Engineer: The target is a putative transmembrane protein from Alphaproteobacteria, possibly just one domain of it: MLSALNTARRSDGQGPLVISESLCRAALSHARDLAGQGLVGHRGTDGSTPAMRAPRTGFDGRVLGEVVARAPDHEVSVLRDWLDQPESRAVLLDPQARQMGVARHVTPDGMGWWVLLVGTGGDQG

The starting nanobody, numbered sequentially along its chain, is: EVQLVESGGGLVQPGGSLRLSCAASGFTISSYVMAWFRQAPGKEREFVAESFDGRSIRYGASVVGRFTMSRDDSKNTVYLQMNSLRAEDTAVYYCAAERKYRADDEIDYWGQGTLVTVSS

A model of the two together, with the target as the first chain:
């Protein structure tokens, strides 16, 4: 996913993203939460927002946005669908974004629960 | 100009039903999380329901099983079907819209509200 997204970002004139393990852990936790709820959205069952969840896993930057999906499909299809939608495309191509985290949780019915976070300032350096 | 206009409020007896509508203009609801909130006199605004899309609908604990939210993106309208109404459901009900995919909960638009009174 990172390579494909960075190709799209370069084509749009944007700098590349790097993986943040902290954002990946936050993404996985929320993907599991969404699967438990049986729905997609940004709020966790504990009332948390993306900005509240990222520090819990050690991300020390600022979260810029979150994209979510429920899809049985391969990650290439999920990324393409996000890039085809203007609002999710704006998150993925954000000029300020420097880090990303992405996760998929698959439930027994084969459904994928996808979360991708973008952030900035996470390396503080 | 962006507007959210609620309708369908009124006086109803306990155990009764009402259907609220919220018509949006000036923006397309498909790009938004649409929500219902309520505020009883002297109380803080309380979350009632939200719809991320037509399939992902979340309810507050106090209304789950009694209220059903729906959205019709082709009519740019959301609905709240309220069944088994109780006196504690008396409140001004507000429609709200929040742009999808942001890091924080920020309501972009609020409706004017519609009063629901549940009284014998």
């Amino acid at each position: 996913m990172l390579s494909a997204l960075n190709t799209a970002r370069r084509s749009d004139g944007q700098g590349p993203l790097v993986i943040s393990e902290s954002l990946c852990r936050a993404a996985l936790s929320h993907a599991r939460d969404l699967a438990g709820q049986g729905l997609v959205g940004h709020r966790g069952t504990d009332g948390s927002t993306p900005a509240m969840r990222a520090p819990r896993t050690g991300f020390d930057g600022r979260v810029l946005g979150e994209v979510v999906a429920r899809a049985p499909d391969h990650e290439v299809s999920v990324l393409r669908d996000w890039l085809d939608q203007p609002e999710s495309r704006a998150v993925l191509l954000d000029p300020q974004a420097r880090q990303m985290g992405v996760a998929r949780h698959v439930t027994p019915d084969g459904m994928g629960w996808w979360v991708l976070l973008v952030g900035t300032g996470g390396d503080q350096g | 100009e962006v507007q959210l206009v609620e309708s369908g409020g009124g006086l109803v007896q306990p155990g009764g039903s009402l259907r609220l509508s919220c018509a949006a203009s000036g923006f397309t609801i498909s790009s938004y999380v649409m929500a219902w909130f309520r505020q009883a006199p002297g109380k803080e605004r309380e979350f009632v329901a939200e719809s991320f899309d037509g399939r992902s609908i979340r309810y507050g604990a106090s209304v789950v099983g009694r209220f059903t939210m729906s959205r019709d993106d082709s009519k740019n309208t959301v609905y709240l079907q309220m069944n088994s109404l109780r006196a504690e459901d008396t409140a001004v009900y507000y429609c709200a819209a929040e742009r999808k995919y942001r890091a924080d909960d920020e309501i972009d638009y609020w409706g004017q509200g519609t009063l629901v009174t549940v009284s014998s």

Analyst: All structures and binding effects here are predicted by computation rather than measured in a laboratory.

Engineer: The binder's Phe52, in CDR2, rests against the target's Val40, Gly41 and Val68. What does Phe52→Glu do?

Analyst: It brings a large predicted loss, with no reliable placement of the binder. A charged carboxylate is probably a poor substitute for a ring on this nonpolar patch. The starting design remains the running best.

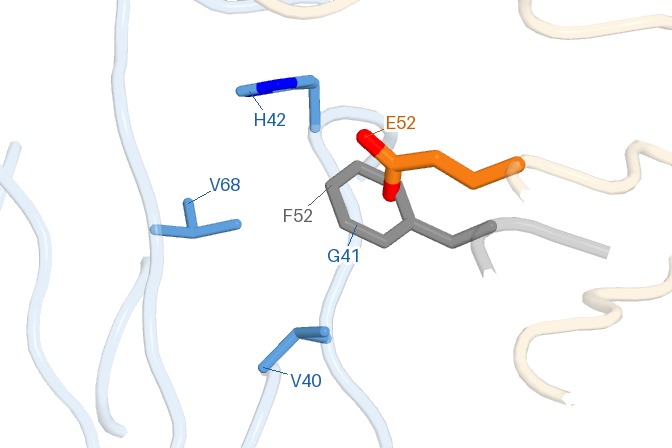
Phe52→Glu near Val40, Gly41, His42 and Val68, with the old side chain gray, the new one orange and target residues blue. Each close-up shows one of several predicted models, with close polar atoms joined by dashes; the discussion ignores those that don't recur across predictions.

Engineer: And Phe52→Tyr, on that same patch?

Analyst: That comes out ahead in the prediction and becomes the running best. Tyrosine keeps those contacts and adds the target's His42, while the binder's Tyr101 gains contact with target Val91. Preserving the ring probably preserves the fit, though the hydroxyl has no evident hydrogen bond to explain the gain.

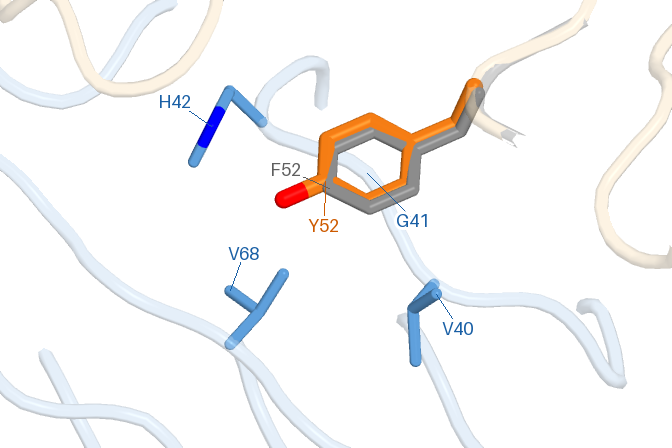
Phe52→Tyr beside the target's Val40, Gly41, His42 and Val68.

Engineer: Ser56 in CDR2 lies against the target's Leu39 and Val40, hydrogen-bonding to the Val40 backbone. How does Ser56→Asn fare?

Analyst: It is predicted to bind worse, so serine stays. Asparagine makes the same contacts, hydrogen bond included, which leaves the loss unexplained.

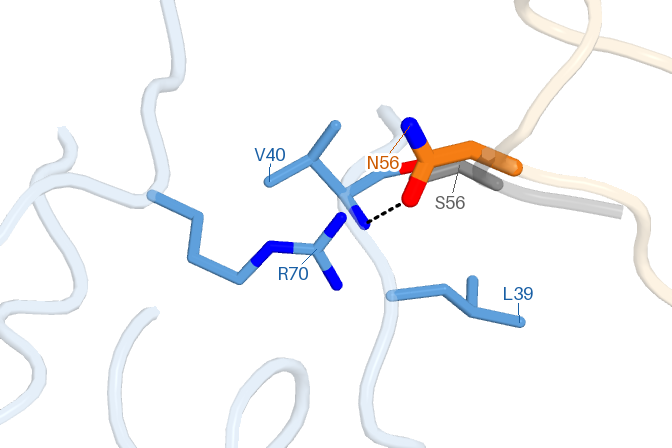
Ser56→Asn with the target's Leu39, Val40 and Arg70.

Engineer: In CDR3, Ala103 touches target Val63, and its backbone hydrogen-bonds to target Thr49 and the Ala51 backbone. What about Ala103→Glu?

Analyst: The design is far inferior by the score and is dropped. No dependable complex emerges. Where backbones approach this closely, there may be little room for a long, charged side chain.

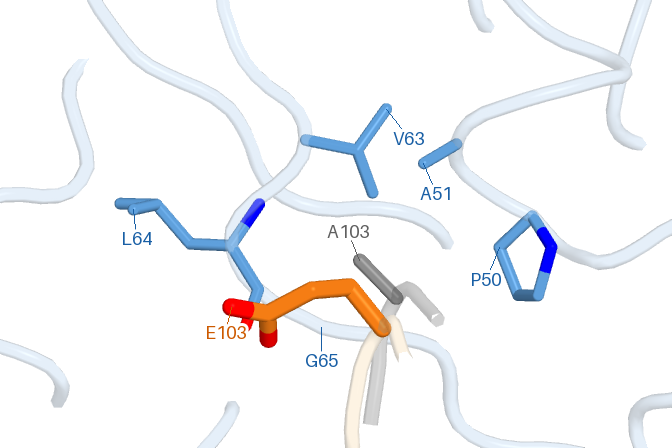
Ala103→Glu among target residues Pro50, Ala51, Val63, Leu64 and Gly65.

Engineer: Tyr101 in CDR3 sits against the target's Val67, Glu87, Ser88 and Val91, with backbone hydrogen bonds to target His42 and Glu66. What happens with Tyr101→Trp?

Analyst: It falls far behind in the prediction, and its binding geometry is uncertain. Tryptophan is aromatic too, but its bulkier double ring may not fit a site that suits tyrosine's shape. Tyr101 is kept.

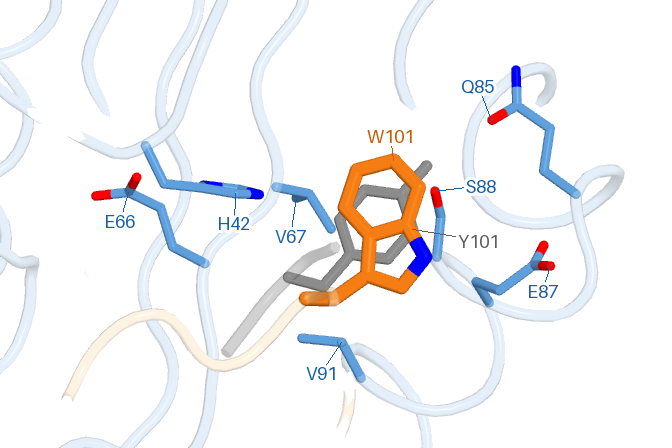
Tyr101→Trp with the target's His42, Glu66, Val67, Glu87, Ser88 and Val91.

Engineer: Ile57 in CDR2 only grazes the target's Leu39. How does Ile57→Tyr turn out?

Analyst: As a large predicted loss, without a trustworthy docked arrangement, so isoleucine stays. Such a light contact doesn't explain it. Perhaps isoleucine supports the shape of CDR2.

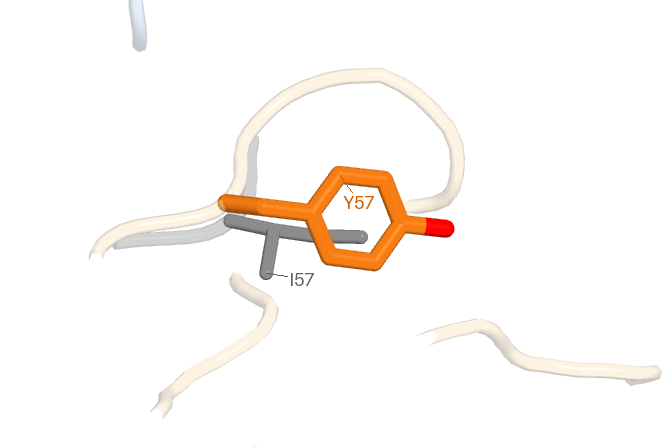
Ile57→Tyr, with no target residue close enough to be drawn.

Engineer: Take Ala103→Pro/Asp104→Ser. Ala103 has its backbone bonds and Val63 contact, and its CDR3 neighbor Asp104 brushes the target's Thr49 and Ala51.

Analyst: The pair is predicted to bind far worse and is discarded, with no clear position on the target. Proline lacks a backbone NH and restricts the loop, which could disrupt those bonds, but the effects of the two changes can't be separated.

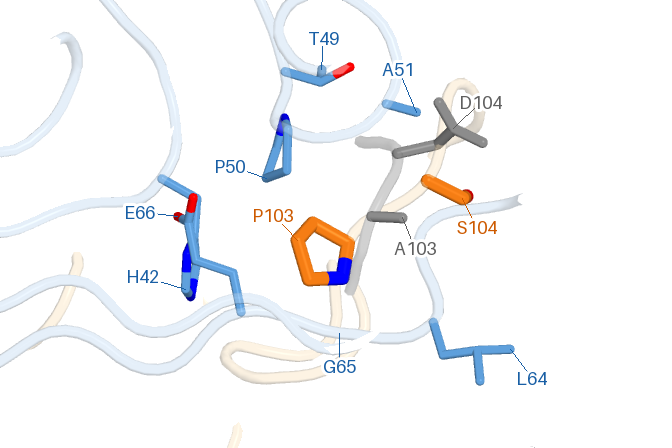
Ala103→Pro/Asp104→Ser near the target's Thr49, Pro50, Ala51 and Gly65.

Engineer: What about Ala103→Gly alone, at that same spot by target Val63?

Analyst: It is far inferior by the score, and the binder finds no convincing placement. Glycine could still form backbone bonds, but it removes the methyl group and loosens the loop. The site seems to need both alanine's small side chain and its backbone shape, so alanine stays.

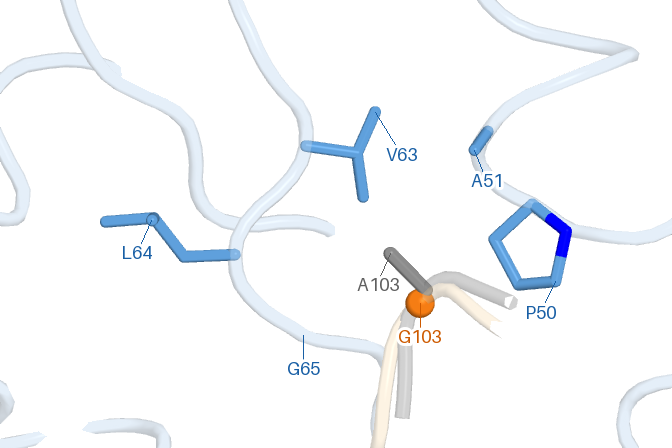
Ala103→Gly beside the target's Pro50, Ala51, Val63, Leu64 and Gly65.

Engineer: Gly54 in CDR2 has no persistent contact with the target. What does Gly54→Ser give?

Analyst: A predicted gain, and Ser54 joins Tyr52 in the running best. Serine makes no lasting target contact either, so any benefit is probably indirect, perhaps a less flexible loop.

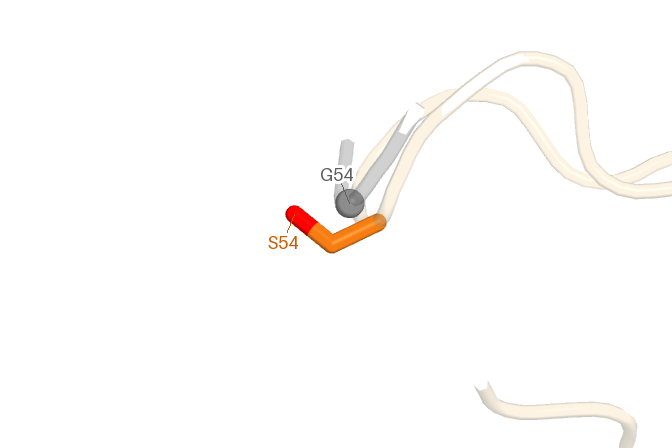
Gly54→Ser, with no target residue near enough to show.

Engineer: Consider Val33→Ile/Tyr52→Phe. Val33 in CDR1 has no regular target contact, while Tyr52 covers the target's Val40, Gly41, His42 and Val68.

Analyst: The design is about level by the score, so neither change is adopted. Phe52 holds the same contacts, and Ile33 just reaches His42. The binder's Tyr101 settles against His42 but loses target Val91. These small shifts may offset each other.

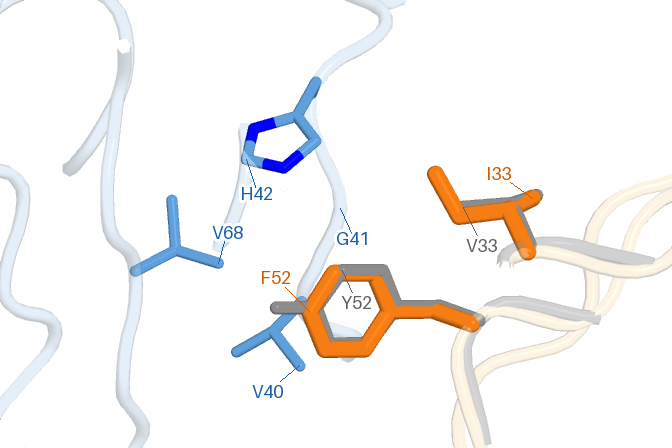
Val33→Ile/Tyr52→Phe with the target's Val40, Gly41, His42 and Val68.

Engineer: With Ser54 in place, Ser56 still meets target Leu39 and bonds to the Val40 backbone. How does Ser56→Asn do here?

Analyst: It comes out behind in the prediction again and is left out. The contacts are unchanged and offer no explanation, though the smaller serine may sit more comfortably against this target loop.

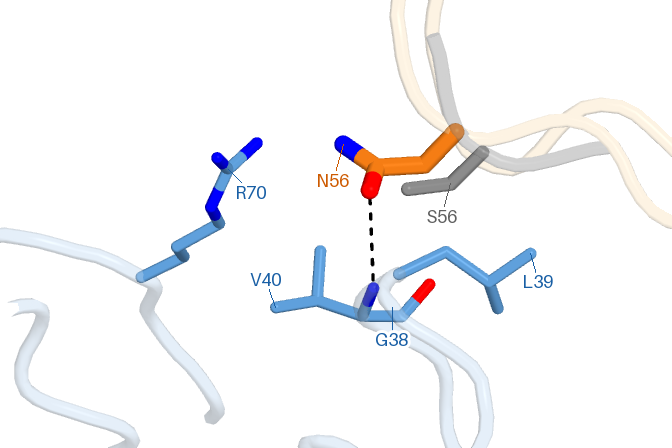
Ser56→Asn near the target's Gly38, Leu39, Val40 and Arg70.

Engineer: Tyr101 keeps its backbone bonds and its contacts with target Val67, Glu87, Ser88 and Val91. What about Tyr101→Arg?

Analyst: The predicted loss is large, and the complex is poorly defined. Arginine might in principle pair with Glu87, but together with tryptophan, this suggests the site depends on tyrosine's particular size and flat shape. The running best stands.

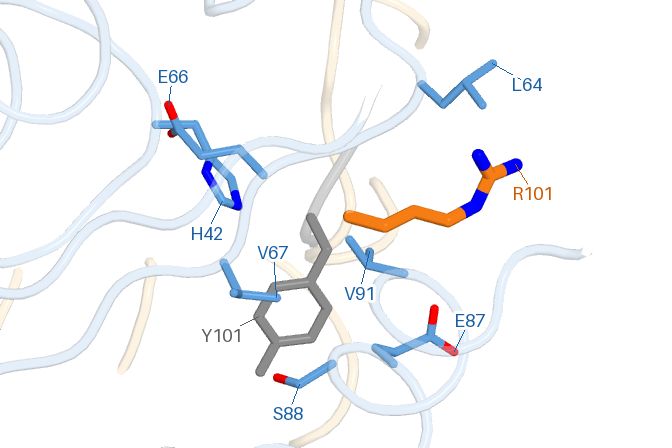
Tyr101→Arg among the target's His42, Glu66, Val67, Glu87, Ser88 and Val91.

Engineer: And Tyr52→Phe/Glu98→Leu? Tyr52 is on its Val40, Gly41, His42 and Val68 patch, and Glu98 in CDR3 makes only glancing contact with target Arg43.

Analyst: This design is superior by the score, and both changes enter the running best. Phe52 retains the patch, Leu98 has no consistent target contact, and the binder's Tyr101 now also leans on His42. Leucine might help organize CDR3, but it never appears alone, so neither change can take the credit.

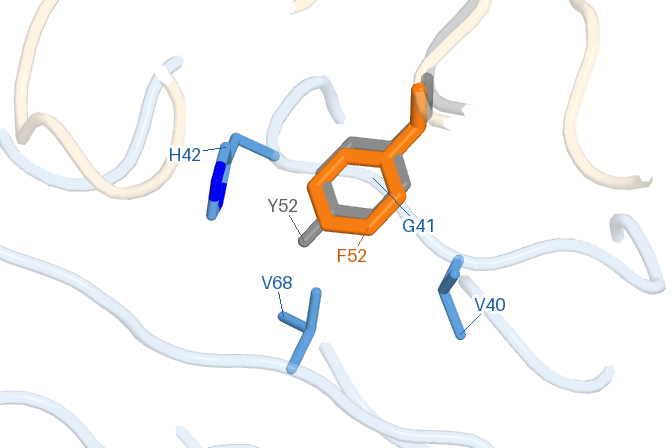
Tyr52→Phe against the target's Val40, Gly41, His42 and Val68.

Engineer: Asp105 in CDR3 forms a salt bridge with the target's Arg43 and lies against its Thr49. What does Asp105→Lys do?

Analyst: It is predicted to bind far worse, with no credible binding arrangement. Reversing the charge likely turns attraction to Arg43 into repulsion. Aspartate stays.

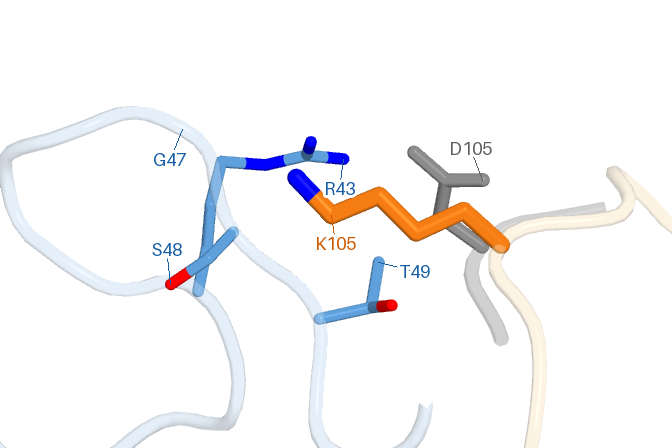
Asp105→Lys laid onto the earlier design's pose, near the target's Arg43, Gly47, Ser48 and Thr49.

Engineer: How about Phe52→Ile/Arg58→Phe? Phe52 sits on the same patch, and Arg58 in CDR2 presses against target Arg43, although both are positive.

Analyst: The pair lands far behind in the prediction, with no well-supported complex, and is set aside. Removing the like charge doesn't make up for whatever is lost. Isoleucine may cover the patch less well than a ring, but either change could be responsible.

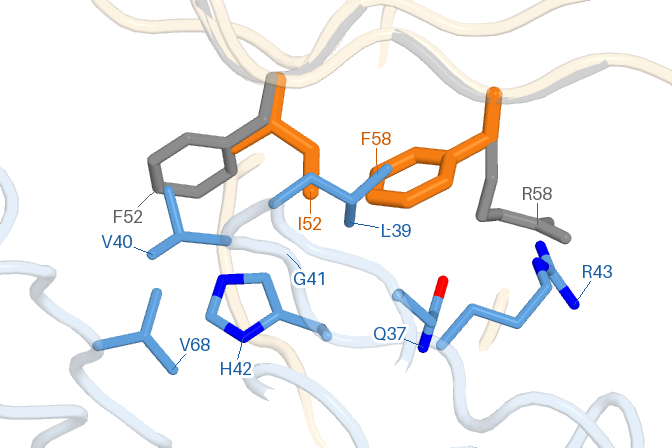
Phe52→Ile/Arg58→Phe laid onto the earlier design's pose, with the target's Val40, Gly41, His42, Arg43 and Val68.

Engineer: And Asp105→Glu, where aspartate pairs with target Arg43 and touches Thr49?

Analyst: It is inferior by the score, though less severely than lysine, so Asp105 remains. Glutamate keeps the salt bridge and the Thr49 contact, and also lies against Arg43. Negative charge seems to matter most, while the longer side chain may cost flexibility when held in place.

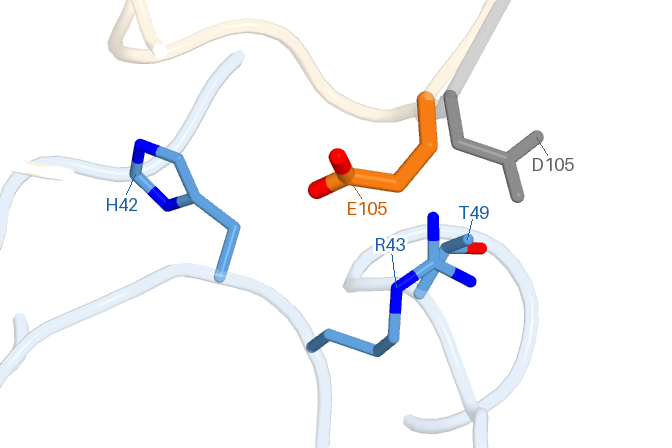
Asp105→Glu beside the target's His42, Arg43 and Thr49.

Engineer: Which design is best overall?

Analyst: The one carrying Gly54→Ser/Glu98→Leu, with position 52 back at phenylalanine. It is predicted to bind far better than the start, with a confidently modelled interface: EVQLVESGGGLVQPGGSLRLSCAASGFTISSYVMAWFRQAPGKEREFVAESFDSRSIRYGASVVGRFTMSRDDSKNTVYLQMNSLRAEDTAVYYCAALRKYRADDEIDYWGQGTLVTVSS

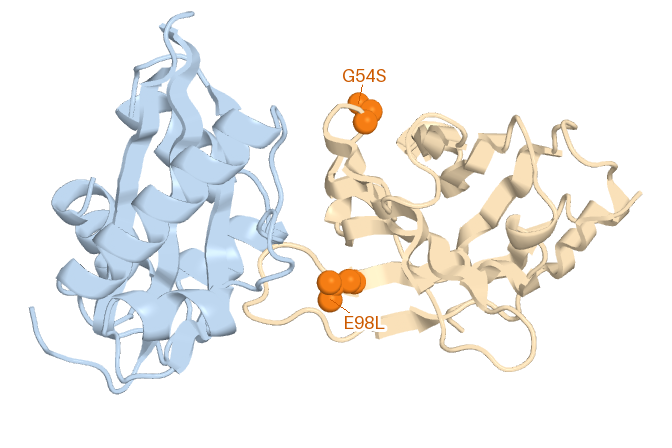
The whole final complex, with the target pale blue, the binder pale orange and side chains that differ from the start as orange spheres.

Engineer: What does this target want from a binder?

Analyst: The predictions favor an aromatic ring, phenylalanine or tyrosine, at binder position 52, over the target's Val40, Gly41, His42 and Val68. In CDR3 they favor tyrosine at 101 and alanine at 103, whose backbones bond to the backbones of target Glu66 and Ala51, and aspartate at 105 to pair with target Arg43. In CDR2 they prefer serine at 56, bonded to the Val40 backbone, and isoleucine at 57.

The binder's Ser31 also hydrogen-bonds to target Glu87, and its Glu50 pairs with Arg43, though neither is varied. Ser54, and Leu98 alongside Phe52, are favored without lasting target contacts, so residues supporting the loops deserve attention too.

The predictions argue against glutamate at 52, tyrosine at 57, tryptophan or arginine at 101, a bulky or missing side chain at 103, and positive charge at 105. Even modest enlargements at 56 and 105 bring predicted losses despite keeping their contacts.